The target was the AlpA family phage regulatory protein from Novosphingobium.

Target sequence: MGNIEFWRLGKVVTVTGLSKSEIYRRMASGSFPEPKKYPDSKMNYWVSTQIIDWQRSIFGADEFDELLAQ

Starting antibody Fv, numbered sequentially along each chain (H: heavy, L: light; unprefixed residues are the target's): VH: QVQLQESGPGLVAPSQSLSITCTVSGFSLTSYIVNWVRQPPGKGLEWLGMIWSWGKAEYNSALKSRLSISKDNSKSQVFLKMNSLHTDDTARYYCARFYDKRLLYWGQGTTVTVSS VL: DIVLTQSPASLSASVGETVTITCRASGNIDDILAWYQQKQGKSPQLLVYYASNLADGVPSRFSGSGSGTQYSLKINSLQPDDFGSYYCQHFDEGFTFGGGTKLEIK

All structures and binding effects here were computed, and none was measured in a laboratory.

## Variant 1

The predicted effect of H:Y99F, H:D100E and H:K101L on binding was strongly detrimental. In the starting design, our first reference, H:Y99 and H:D100 lay against A28, H:D100 also hydrogen-bonded to it backbone to backbone, and H:K101 paired with E34. Leucine cannot form that salt bridge, but the variant had no reliable pose from which to apportion blame.

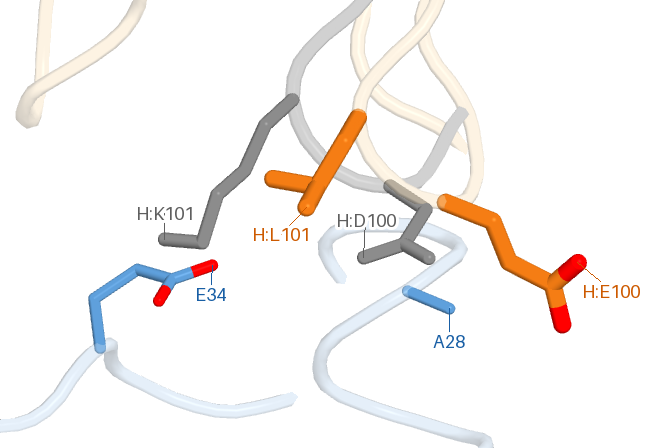
H:D100E and H:K101L overlaid on the reference pose near A28 and E34, with old side chains gray, new ones orange and target residues blue. In every panel, a dashed line is a polar contact in that particular model; only those that persist from model to model count as bonds in the text.

## Variant 2

With H:S31A and H:F98V included, the binder was predicted to fall far short of the reference. H:S31 had made a backbone hydrogen bond to S29, while H:F98 covered A28, S29 and G30. Valine may be too small to span that stretch, though no dependable complex emerged to show it.

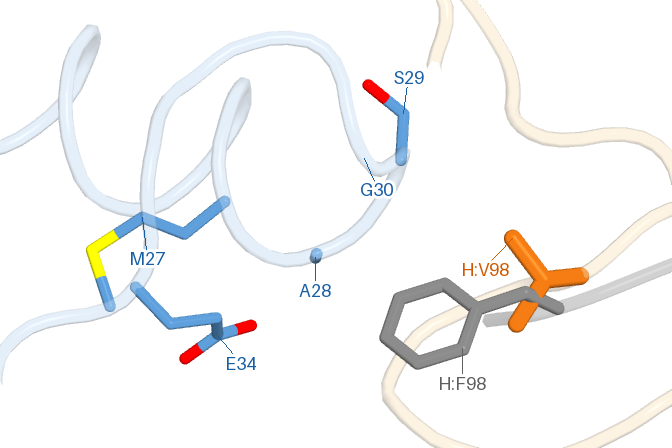
H:F98V beside target residues M27 to G30 and E34.

## Variant 3

For H:W54G, H:F98L and H:K101A, predicted affinity was sharply down. H:W54 had rested on S31, F32, P33 and the target's own W54 and S57, a patch well suited to a broad ring. Two aromatics and the salt-bridging lysine went at once, and the model could not place the binder convincingly.

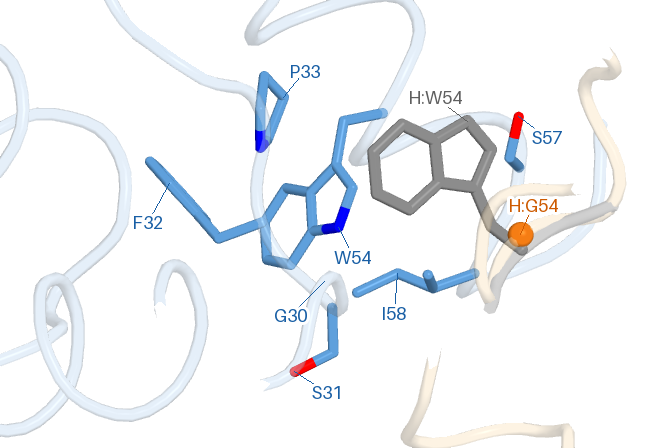
H:W54G overlaid on the reference pose, facing G30 to P33, W54, S57 and I58.

## Variant 4

The H:W54G, H:E58D, H:F98L form was predicted to grip the target much less tightly. H:E58 had made no lasting contact. The pose was again uncertain even with H:K101 kept, which pointed toward the loss of one or both aromatic rings.

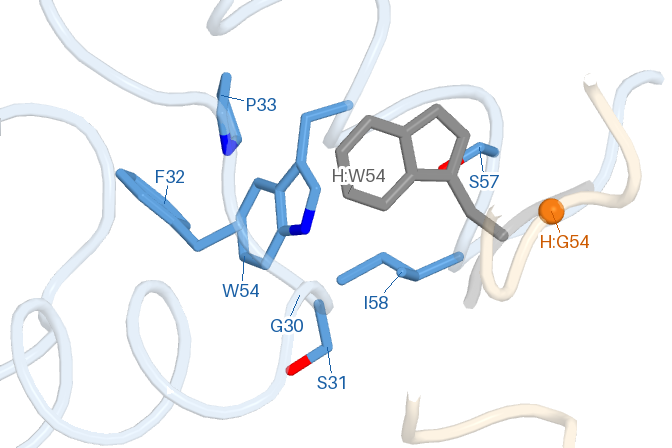
H:W54G opposite the target's G30 to P33, W54, S57 and I58.

## Variant 5

When CDR-H2 was modified through H:S53N and H:W54Q, computed affinity fell steeply. H:S53 had made two hydrogen bonds to the G30 backbone and touched S31. No credible pose remained; asparagine may have crowded that close approach, and glutamine offers little of tryptophan's flat nonpolar face.

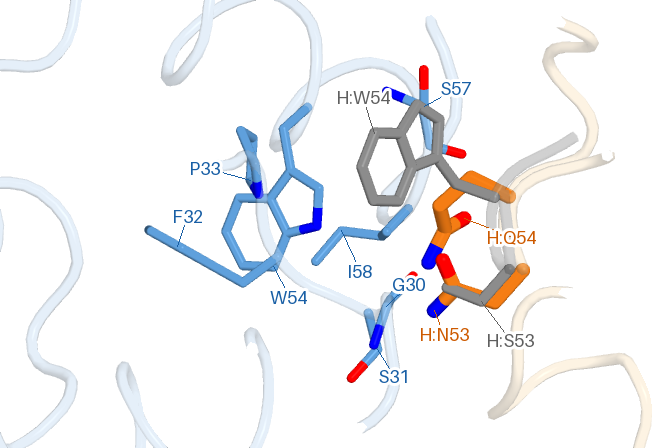
H:S53N and H:W54Q overlaid on the reference pose near G30 to P33, W54, S57 and I58.

## Variant 6

The variant with H:S31K, H:Y32W and H:I33K was predicted to bind far better, and it became the reference. Positions H:31 and H:33 kept their backbone hydrogen bonds to S29, H:W32 leaned on S29 as the tyrosine had, and H:K33 still touched G30. The larger ring may have covered S29 more fully, but these unchanged contacts did not explain the gain.

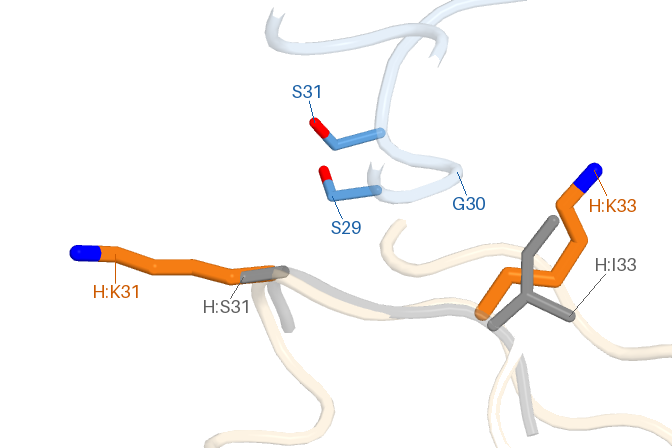
H:S31K and H:I33K alongside S29, G30 and S31.

## Variant 7

Together, H:W32Y, H:W52L and H:D100Y had a very unfavorable predicted effect. The two tryptophans had sat against S29 and G30 respectively, and H:D100 against A28. With both rings replaced and a bulky tyrosine added in CDR-H3, the binder had no well-defined placement, and the three effects could not be separated.

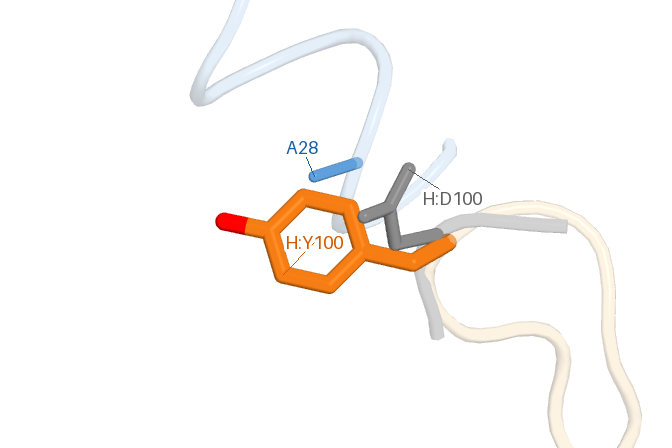
H:D100Y next to A28.

## Variant 8

Carrying H:K31I and H:D100G, the binder trailed the reference badly in the prediction. Both positions kept their backbone hydrogen bonds, to S29 and A28 respectively, but glycine lost the aspartate's packing against A28. That loss, or a more flexible loop, could account for the drop, although the isoleucine may have contributed.

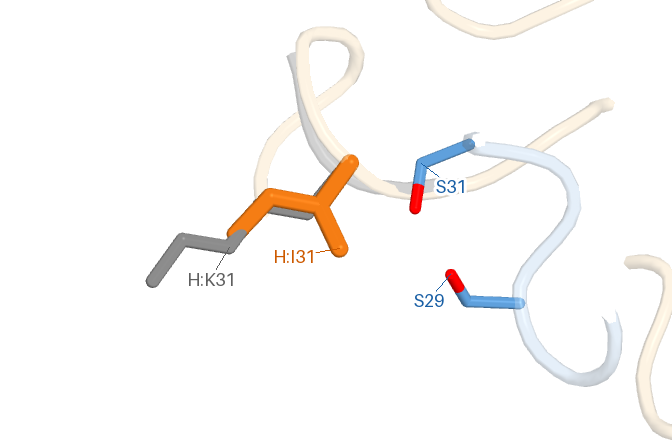
H:K31I near the target's S29 and S31.

## Variant 9

H:F98K with H:K101R sent predicted affinity a long way down and left no trustworthy pose. Arginine could in principle have kept the salt bridge to E34. I suspected the lysine more, since it put a charge where phenylalanine had covered the uncharged A28 to G30 stretch.

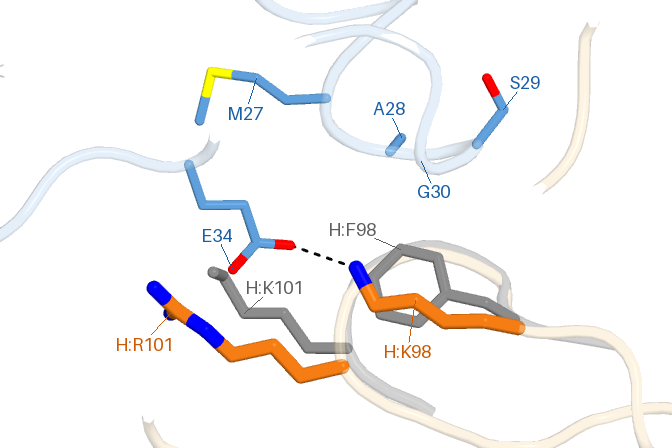
H:F98K and H:K101R with M27 to G30 and E34.

## Variant 10

The H:K31D, H:K101P form held the target far more weakly in the model, and its position was unresolved. H:K31 had bonded to S29 through the backbone, which aspartate could also do. Proline, however, removed the charge that paired with E34 and may have distorted CDR-H3.

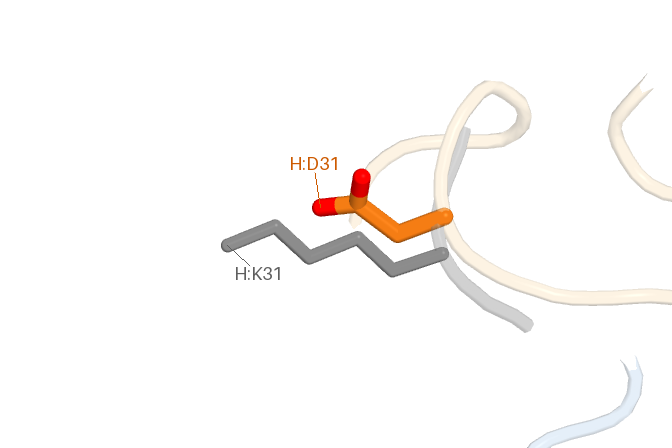
H:K31D overlaid on the reference pose, with no target residue close enough to draw.

## Variant 11

Once H:S53K and L:D30K were introduced, predicted affinity dropped heavily. H:S53 had fitted closely against G30, where lysine probably lacked room, and L:D30 had formed a salt bridge with K37, which lysine would repel. Either was a plausible cause, and no firm pose distinguished them.

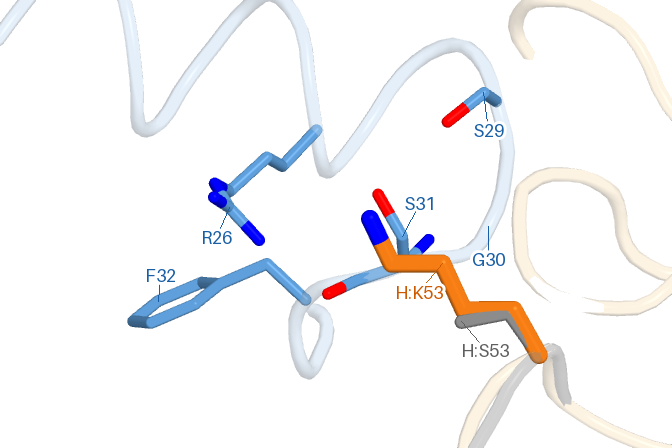
H:S53K overlaid on the reference pose near R26 and S29 to F32.

## Variant 12

The H:K31S, L:F91Y variant bound better in the prediction and took over as the reference. The restored serine kept the backbone bond to S29. L:Y91 packed against E34 as phenylalanine had and added a hydrogen bond, as expected of a hydroxyl meeting a carboxylate. E34 also switched its salt bridge from H:K101 to H:K33. The tyrosine was the likelier source of the gain, though it was not tested alone.

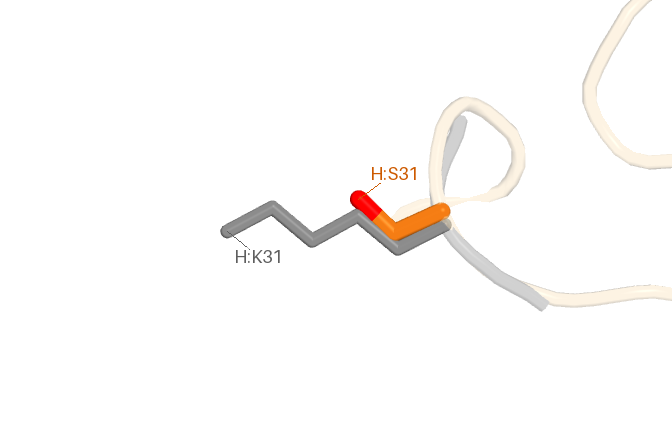
H:K31S, with no target residue near enough to be shown.

## Variant 13

The computed effect of H:S53I, H:F98M and H:D100N was severely detrimental. The original residues had all gripped the A28 to S31 stretch, and the variant found no reliable position. Branched isoleucine could not reproduce serine's side-chain hydrogen bonding and may have crowded G30, while methionine lacked the flat ring.

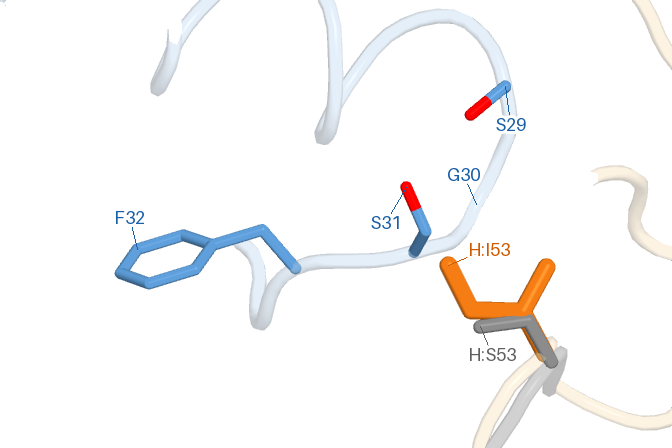
H:S53I overlaid on the reference pose beside S29 to F32.

## Variant 14

With H:F98H and H:D100N in place, the binder was expected to underperform the reference by a wide margin. H:N100 preserved both the backbone bond and the packing at A28. H:H98 only grazed A28, S29 and E34 and no longer reached G30, suggesting that a smaller, more polar ring was a poor substitute for phenylalanine.

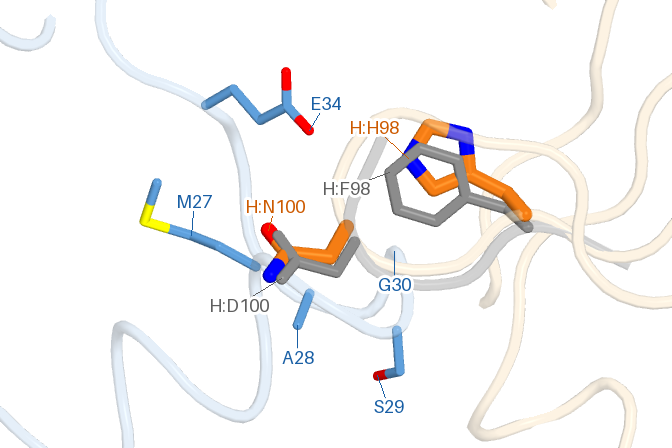
H:F98H and H:D100N facing M27 to G30 and E34.

## Variant 15

For H:F98K and H:D100M, the affinity prediction pointed steeply down. Both positions had packed against A28, and neither new residue could be located with confidence. As in variant 9, a charge replaced the ring over A28 to G30, making H:K98 the common suspect.

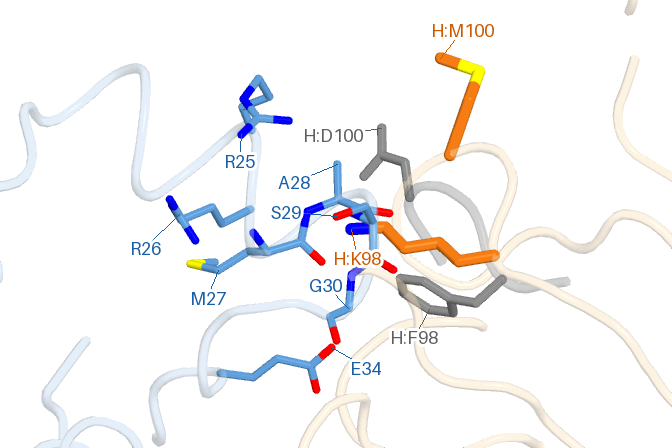
H:F98K and H:D100M overlaid on the reference pose near R25 to G30 and E34.

## Variant 16

The H:S31K, L:Y91L form was predicted to grip much more loosely. H:K31 kept the backbone bond to S29, but leucine lost both the hydrogen bond and the packing on E34, whose salt bridge returned from H:K33 to H:K101. Since H:K31 had been tolerated in variant 6, the missing aromatic ring was the probable cause.

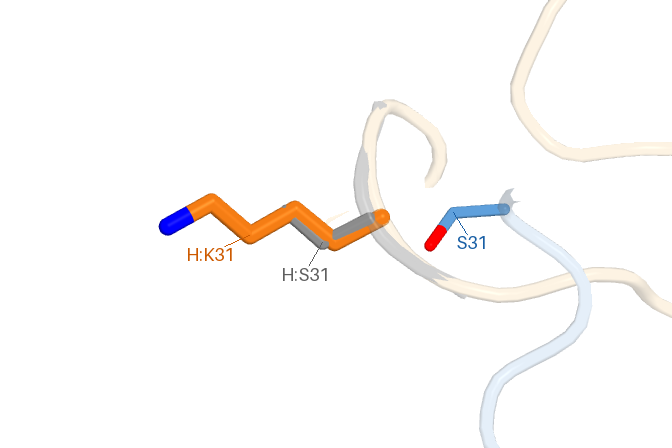
H:S31K close to the target's S31.

## Variant 17

Modifying the binder through H:K33I, H:K56G and L:E93D lowered its modelled affinity greatly, and no clear pose survived. Isoleucine could not keep the H:K33 salt bridge to E34, and aspartate shortened the side chain that had reached K36. H:K56 had no consistent contact, though glycine might have loosened CDR-H2. Isoleucine had been accommodated in the starting design, so the cause stayed unclear.

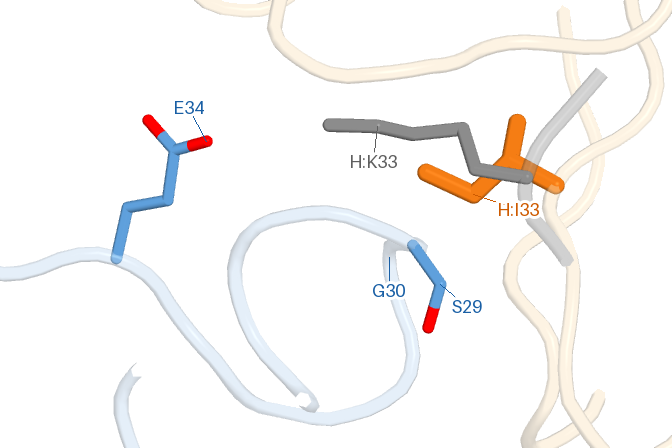
H:K33I near S29, G30 and E34.

## Variant 18

The variant with H:K33A and H:S53G was predicted to bind better and became the reference. H:A33 kept the backbone bond to S29 and the contact with G30, but gave up the salt bridge to E34. H:G53 retained only its backbone-to-backbone bond with G30, and L:D30 lost its pairing with K37. Lost contacts did not explain a gain; perhaps the smaller residues let the loops settle more comfortably around G30.

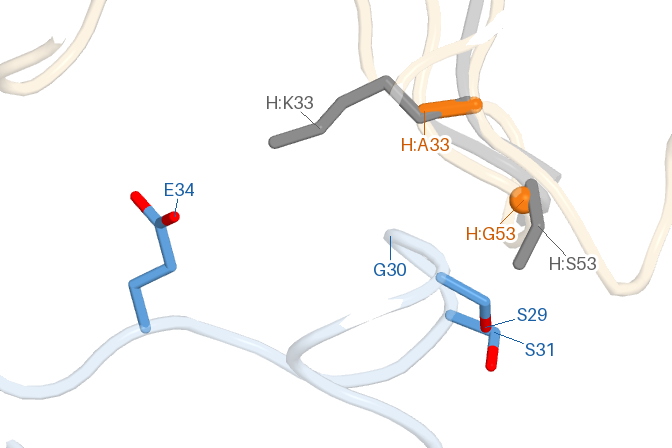
H:K33A and H:S53G beside S29, G30, S31 and E34.

## What the predictions favored

Variant 18 was the best design overall, with a confidently modelled interface and far better predicted binding than the start. It carried H:Y32W, H:I33A, H:S53G and L:F91Y.

Final sequence: VH: QVQLQESGPGLVAPSQSLSITCTVSGFSLTSWAVNWVRQPPGKGLEWLGMIWGWGKAEYNSALKSRLSISKDNSKSQVFLKMNSLHTDDTARYYCARFYDKRLLYWGQGTTVTVSS VL: DIVLTQSPASLSASVGETVTITCRASGNIDDILAWYQQKQGKSPQLLVYYASNLADGVPSRFSGSGSGTQYSLKINSLQPDDFGSYYCQHYDEGFTFGGGTKLEIK

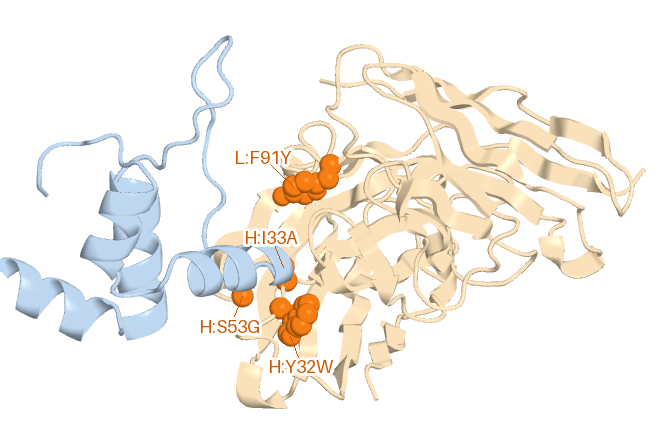
The final complex, with the target pale blue, the binder pale orange and side chains that differ from the start as orange spheres.

The predictions favored a binder that hydrogen-bonded along the backbone of A28 to G30, where a helix runs into a loop, using H:31, H:33, H:53 and H:100. Small residues suited H:53, where glycine or serine was preferred. H:33 accepted several side chains and ended as alanine, H:31 took serine or lysine, and the best designs all kept aspartate at H:100.

Aromatic rings supplied most of the packing: H:W32 on S29, H:W52 on G30 and E34, H:F98 across A28 to G30, H:Y99 on A28, and H:W54 on the patch around P33. At L:91, tyrosine offered E34 both a ring and a hydroxyl. Salt bridges seemed less important, since binding was predicted to improve even as some were lost.

Because mutations always came in groups, the cautions are inferences. The predictions argued against replacing H:F98 or H:W54, enlarging H:53, stripping the side chain from H:100, and giving up the ring at L:91.